Nanobody design against the ATPase component of a bacterial ABC-type nitrate/sulfonate/bicarbonate transport system

The site on this ATPase poses a problem of mixed chemistry. Leucines, prolines and aromatic rings in its loops and helices form a greasy surface, with a lysine and an arginine alongside. A binder has to cover the nonpolar groups while accommodating those positive charges. All structures and outcomes here are a computer model's predictions, with nothing measured at the bench.

Target sequence: MSVNKIELLGVRKSFALGKNAVRDVVSDVSFKARPGEFVSVIGPSGCGKSTVFNIMAGLEPPSSGHVLVDGRDRTGDCTPFAYMPQKDLLFPWRTILQNTTLGLELAGVKRKDAQKKARELFPAFGLAGFENNLPFELSGGMRQRAAFLRTVVLGRDILLLDEPFGALDSLTRIEMQNWLQEVWSQHAWTAVMITHDIHEAIFLSDRVVVLGARPTSVKLDLRIDLPRPRTLAMSGSREFGLFEEQLLETLHEESRKALAVPAALDAA

Starting nanobody (VHH): QVQLQESGGGLVQPGGSLRLSCAASGSTSDIYFMGWYRQPPGKQREWVATINEALIPWYADSVKGRFAISRDNAKNTVYLQMNDLKPEDTAVYYCNAQTGSSFSWGQGTQVTVSS

Folding the sequences together gives this model.
Amino acid sequence: MSVNKIELLGVRKSFALGKNAVRDVVSDVSFKARPGEFVSVIGPSGCGKSTVFNIMAGLEPPSSGHVLVDGRDRTGDCTPFAYMPQKDLLFPWRTILQNTTLGLELAGVKRKDAQKKARELFPAFGLAGFENNLPFELSGGMRQRAAFLRTVVLGRDILLLDEPFGALDSLTRIEMQNWLQEVWSQHAWTAVMITHDIHEAIFLSDRVVVLGARPTSVKLDLRIDLPRPRTLAMSGSREFGLFEEQLLETLHEESRKALAVPAALDAA
Amino acid sequence: QVQLQESGGGLVQPGGSLRLSCAASGSTSDIYFMGWYRQPPGKQREWVATINEALIPWYADSVKGRFAISRDNAKNTVYLQMNDLKPEDTAVYYCNAQTGSSFSWGQGTQVTVSS
């Protein structure tokens, strides 16, 4: 009934390595997200996840295939997306409010209007009362929530998250995962996330896409049929374990294939 | 883990100068920002100056033109040259290093500006 919010159709990518050599990175990637859906992308190290993500985000042209947003071809267009890079640090000399409004100010929004918009999100992000604090006065989890607020305040419909919790210790990461689920459920965002953490992918996502060894393709597109809100107790359940086992088996097989690829063929 | 050691604090007359230094040790390869914060007597810690790995500095308004931050990446050391010191600059000065989302702090060094 509803049109997909974002869809990759037959995306391929190759790079020239010289006159007679081609490095195939993405062989055929298709997947989709419905409006309000959370999709995670996992795969072996070096498989081309970042290349797929950059093509989706409009930062890298595909060799062939299309990126559709709301059913329309938006290949090469970065404007539908709010992108959170892997290392998204707050500037230590700016207040939390000043950090969160940077993207709006760069887009030409007047400072007072940008601050009004950002402040509306502070309670949901657990930052109410910290608007005038500096980053050193916040916990690591609070700083990460502030960085997330900075991303979402742009008001874009699609969030692209590149390992958003990768720099956090395991306890803080669990806290942030719980928080993200709660805030995401309230704001109807469509999200695509790269992660290496299988538990995180199952915990947050409606679907988990496993990319294979280079040249990468979709090897599994698994619907996560766990009720929301998901809890730490569910992480120990048999149902959760079955999803984890299926993802791990696929990922492990593709990691073995990645290690078997001769490096000499890429050196020409 | 980054460990920080400050030195160079002391007593100085108004209008005088001091140079603080802070050496980083441990896992130093991921230090992005280094900087100085200070805590005046009875007040909360406040930001003073920051410098990134490309040696671009930033300063609080209260110290611009009087303080200069510098960094020696080979020695993993940050310096704060404090000129034209005022009684309001009296504080414990803390070195800070930021690696990703983690902050590391030195033990602090006392700077007292008094006749």

Residues are numbered sequentially along each chain, without an antibody numbering scheme. Each step mutates the baseline, the best design so far, and is compared with it.

1. Y32N and F103I replace the binder's CDR1 tyrosine, which lies against target Leu89, and its CDR3 phenylalanine, which meets target Pro135, Phe136 and Arg143. The pair is predicted to destabilize the complex severely and is dropped. No reliable binding position emerges. Lost aromatic surface may contribute, but the effect cannot be assigned to either mutation.

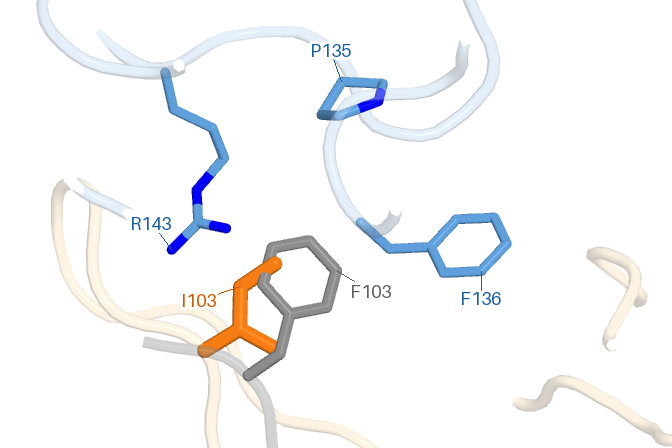
F103I is shown with the old side chain in gray, the new one in orange, and target Pro135, Phe136 and Arg143 in blue. Here and below, any dashes link polar atoms that lie close in one sampled model; some don't hold up in repeat predictions, and the text doesn't count them.

2. Y32Q and F103V put a longer amide in place of the ring on target Leu89, and a small branched side chain in place of the ring on Pro135, Phe136 and Arg143. This is a far poorer predicted binder, so the baseline stands. The model cannot place it with confidence, leaving no contacts to explain the loss.

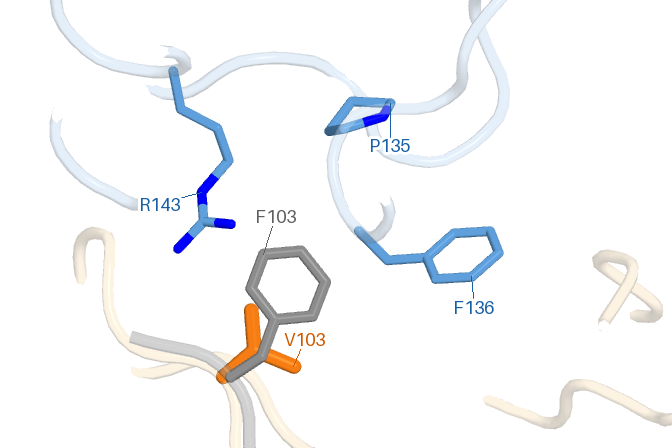
F103V is overlaid on the earlier design's pose, beside target Pro135, Phe136 and Arg143.

3. W58H shrinks a CDR2 ring resting on target Trp93, while Q98W enlarges a CDR3 residue that only grazes target Leu89, Leu90 and Pro92. Together they are predicted to improve binding, and both enter the baseline. His58 keeps the Trp93 contact, and Trp98 lies against target Leu90, Pro92 and Pro135. Binder Tyr32, Trp47 and Thr50 also gain packing with target Lys87, Leu134 and Pro92, respectively. An indole plausibly covers this nonpolar patch better than an amide, though His58 may share the credit.

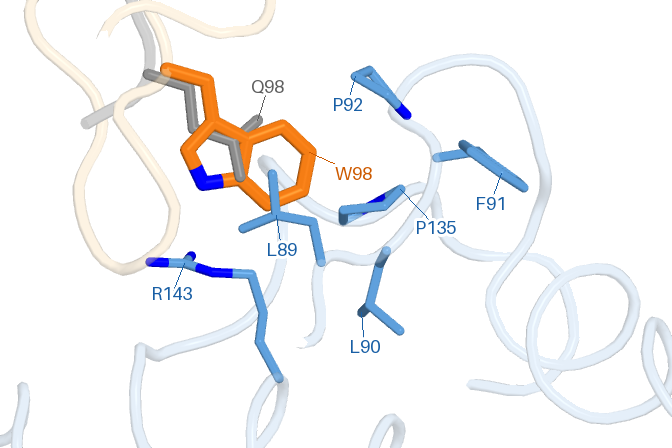
Q98W is shown among target Leu89, Leu90, Pro92 and Pro135.

4. Y32M and F33M exchange neighboring CDR1 rings for flexible chains. Tyr32 hydrogen-bonds to target Lys87 and lies along it and Leu89, while Phe33 covers target Leu89, Phe91, Pro92 and Trp93. Predicted binding is badly impaired, and neither mutation is kept. No dependable pose is found, suggesting that hydrophobicity alone is insufficient in at least one of these positions.

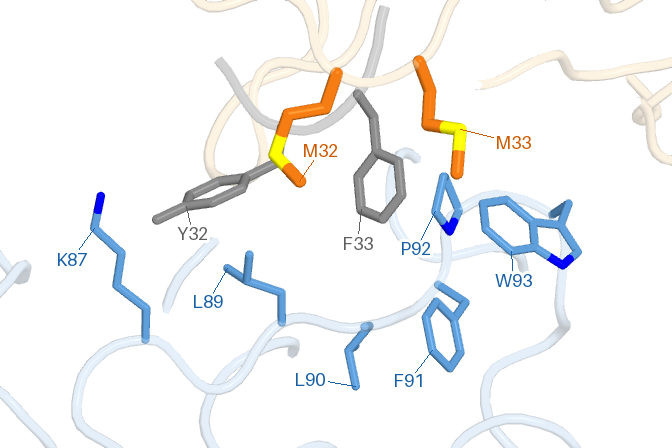
F33M and Y32M appear with target Lys87, Leu89, Phe91, Pro92 and Trp93.

5. T50V removes a hydroxyl from a CDR2 residue touching target Pro92 and Trp93, and F103G deletes the side chain lying on target Pro135 and Phe136. The modelled complex is greatly destabilized, and the baseline is unchanged. The binder's placement becomes uncertain. Valine is close to threonine in shape, so the gap and flexibility introduced by glycine are the likelier cause.

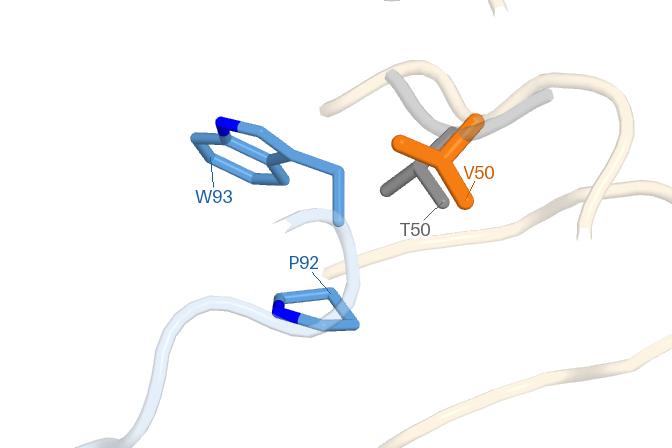
T50V is shown next to target Pro92 and Trp93.

6. F33T and F103L alter the binder rings that contact, respectively, the target loop from Leu89 to Trp93 and the helical residues Pro135 and Phe136. The variant is a much poorer predicted binder and is discarded. It has no trustworthy pose, perhaps because smaller side chains loosen both parts of the interface at once.

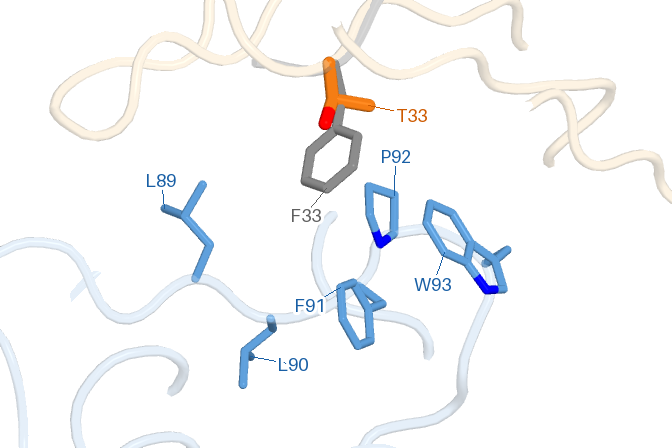
F33T is superimposed on the earlier design's pose, near target Leu89 through Trp93.

7. Y32R replaces the tyrosine on target Lys87 and Leu89, and S101N changes a CDR3 serine whose backbone hydrogen-bonds to target Arg143. Predicted binding is essentially unchanged, so the baseline stays. Arg32 retains only Leu89, and Asn101 merely brushes target Asp88 and Arg143. Binder Asp30 loses its salt bridge to Lys87, and binder Thr50 loses target Pro92. Binder Trp98 trades target Leu90 for Phe136 and Arg143, which may offset the losses.

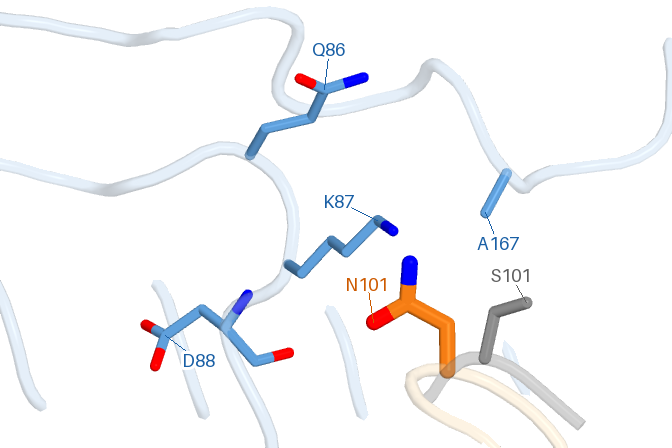
S101N is drawn with target Gln86, Lys87, Asp88 and Ala167.

8. Y32L removes the phenol that hydrogen-bonds to target Lys87 and touches Leu89, while G100F adds a ring to a CDR3 glycine that skims Leu89. The mutations are predicted to impair binding and are not retained. Leu32 touches only Leu89, Phe100 leans on Lys87, and binder Trp98 reaches target Arg143. The salt bridge from binder Asp30 to Lys87 disappears. The added packing probably fails to compensate the lysine for its lost polar partners.

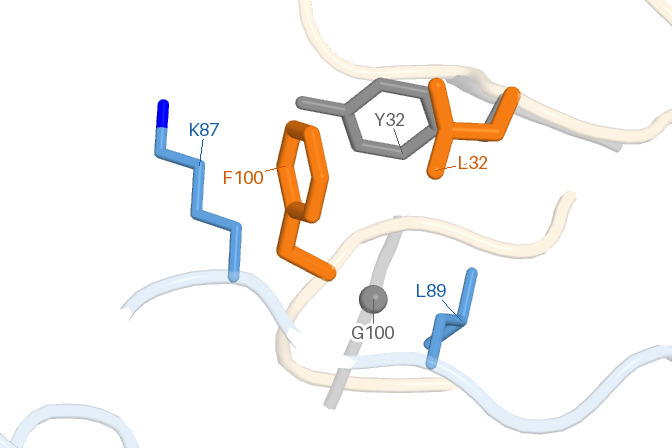
Y32L and G100F are shown beside target Lys87 and Leu89.

9. Y32D and G100V put a carboxylate where the tyrosine meets target Lys87 and Leu89, and a branched side chain where the glycine grazes Leu89. This pair is predicted to stabilize the complex and is carried forward. Asp32 touches both target residues and forms a salt bridge to Lys87, replacing the one from binder Asp30. Val100 rests against the same lysine. Binder Trp98 gains Leu89, while binder Phe103 loses target Pro135. The arrangement seems to suit both the charged tip and the hydrocarbon stem of the lysine, though the mutations' contributions are not separated.

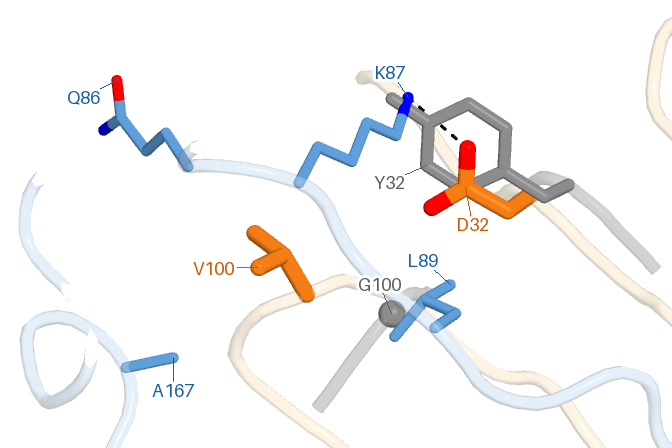
Y32D and G100V appear with target Gln86, Lys87, Leu89 and Ala167.

10. E53D shortens an acidic side chain and A54I enlarges a nonpolar one, at CDR2 positions with no consistent target contact. The predicted stability of the complex is about the same, and the baseline holds. Neither new residue engages the target steadily, which probably explains the indifference.

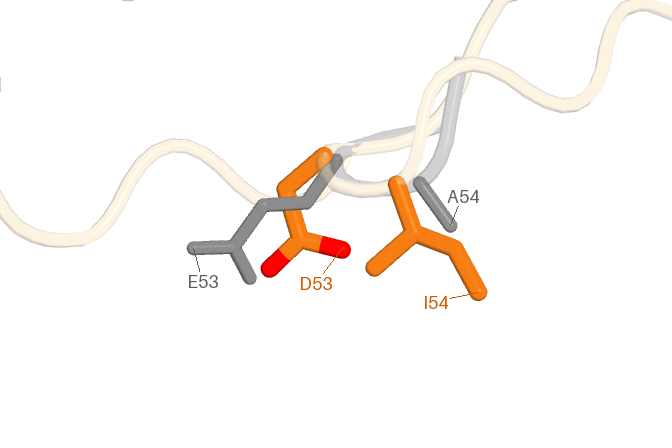
E53D and A54I are shown with no target residue near enough to draw.

11. F33I replaces the ring on target Leu89, Phe91, Pro92 and Trp93, and T99G strips a CDR3 side chain in light contact with Leu89. The result is a far poorer predicted binder and is set aside. No convincing pose remains. Isoleucine may be unable to reproduce the flat ring's fit, and glycine may also loosen CDR3.

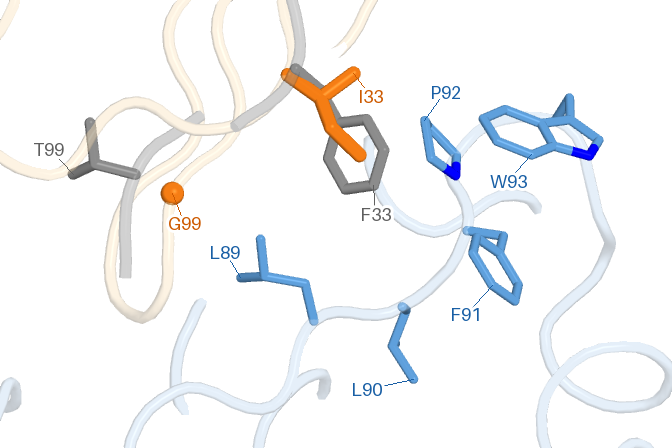
F33I and T99G are drawn against target Leu89 through Trp93.

12. S102G changes a CDR3 serine with no lasting target contact, and F103I replaces the adjacent ring on target Phe136 and Arg143. Binding is predicted to improve, making this the baseline. Ile103 keeps both contacts, and Gly102 just reaches Arg143. Binder Trp98 gains target Phe136 while losing Leu89 and Leu90, and binder Val100 gains target Ala167. F103I also appears in step 1, so its company evidently matters. Glycine may let CDR3 settle differently, but the other changes since then could matter as much.

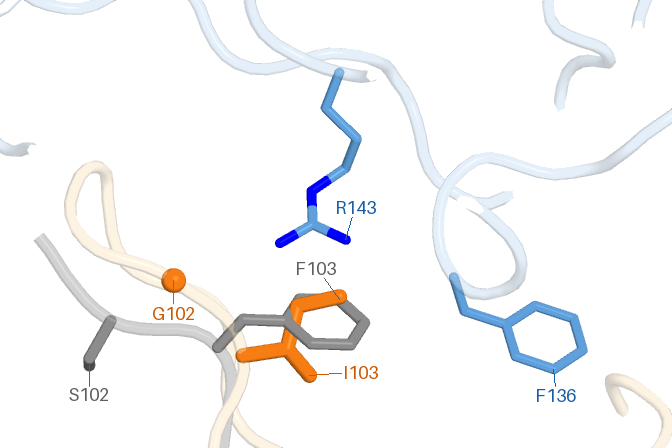
F103I and S102G are shown near target Phe136 and Arg143.

13. F33V shrinks the side chain covering target Leu89, Phe91, Pro92 and Trp93, while S101N changes a serine now touching target Ala167. The pair is predicted to destabilize the complex greatly and is rejected. The binder can no longer be placed reliably. S101N was part of a neutral pair in step 7, so suspicion falls mainly on losing the ring.

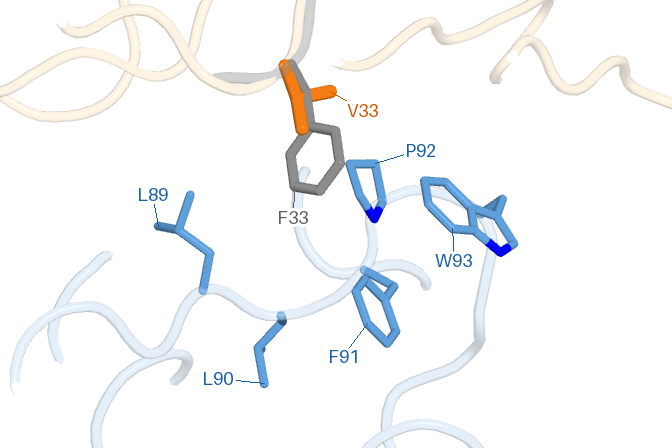
F33V is laid over the earlier design's pose, with target Leu89 through Trp93.

14. D32Y restores tyrosine in place of the aspartate that pairs with target Lys87 and touches Leu89. I103S puts a small polar group where isoleucine meets target Phe136 and Arg143. The variant is a poorer predicted binder, and the baseline remains. Tyr32 keeps the packing but offers a hydrogen bond instead of a salt bridge. Ser103 makes no persistent contact, although binder Trp98 picks up Arg143. Both the lost charge pair and the lost nonpolar cover could contribute.

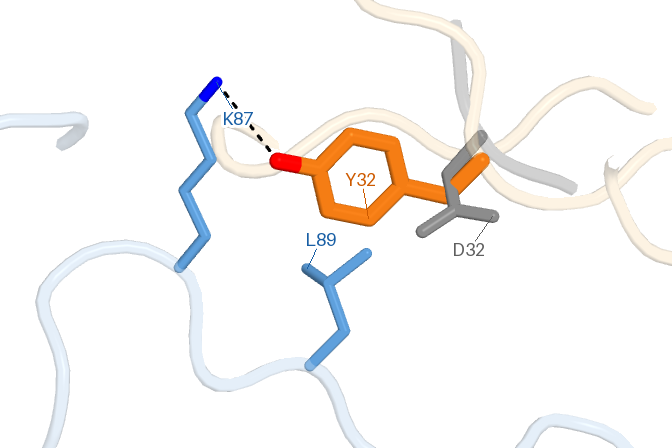
D32Y is shown alongside target Lys87 and Leu89.

15. T50V changes the threonine on target Pro92 and Trp93, and W98Y replaces the indole on target Pro92, Pro135 and Phe136. Predicted binding stays level, and neither is adopted. Val50 keeps the threonine's contacts. Tyr98 lies against target Leu89 and Pro92 and hydrogen-bonds to the Leu90 backbone, while binder Phe33 loses target Phe91. The new bond may make up for reduced contact with the helix.

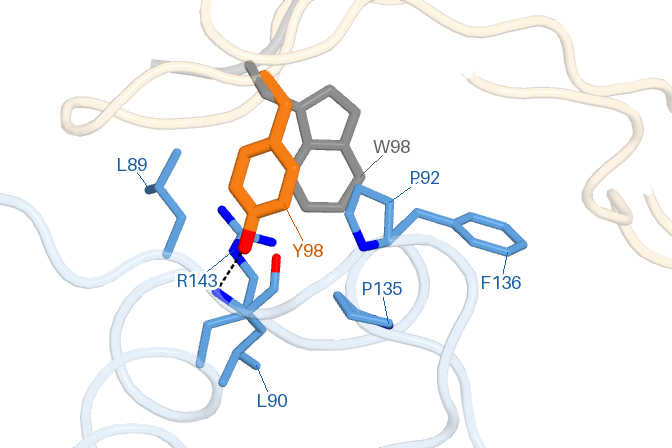
W98Y appears among target Leu89, Leu90, Pro92, Pro135 and Phe136.

16. F33L and I103L substitute leucine for the ring on target Leu89, Phe91, Pro92 and Trp93, and for the isoleucine on Phe136 and Arg143. They are predicted to impair binding severely and are dropped. The model finds no secure pose. This fits a need for the ring at binder position 33, though altered branching at 103 may also count.

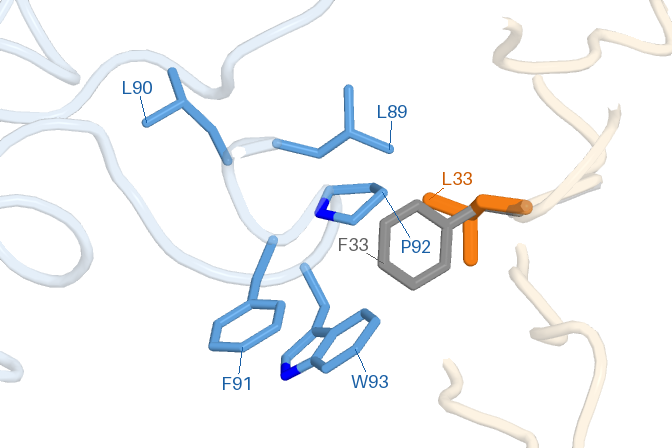
F33L is placed on the earlier design's pose, beside target Leu89 through Trp93.

The best design comes from step 12 and carries Y32D, W58H, Q98W, G100V, S102G and F103I. It is a far better predicted binder than the start, and its interface is modelled with moderate confidence.

Final sequence: QVQLQESGGGLVQPGGSLRLSCAASGSTSDIDFMGWYRQPPGKQREWVATINEALIPHYADSVKGRFAISRDNAKNTVYLQMNDLKPEDTAVYYCNAWTVSGISWGQGTQVTVSS

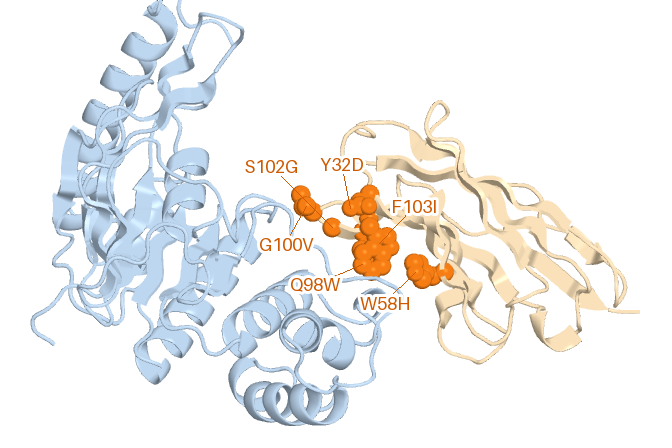
The whole final complex shows the target in pale blue, the binder in pale orange, and side chains that differ from the start as orange spheres.

The predictions favor a broad nonpolar face with a polar partner for target Lys87. Binder Phe33 appears central, covering target Leu89, Phe91, Pro92 and Trp93. Every variant lacking it fares far worse, although each also carries a second mutation. Binder Trp47, Thr50 and His58 also meet Trp93, while binder Tyr37, Arg45 and Trp105, never varied, meet target Phe136.

At binder position 98, the predictions favor an aromatic side chain, tryptophan or tyrosine, over target Pro92. Position 103 suits a substantial hydrophobe against target Phe136 and Arg143, either phenylalanine or, in the final CDR3, isoleucine beside Gly102. Binder Asp32 and Val100 together give the lysine a countercharge and nonpolar cover, while the changes at 53 and 54 offer little. The changes to avoid, on these predictions, are removing the ring at 33, shrinking 103 to glycine or serine, and trading the lysine's polar partners for hydrophobic bulk.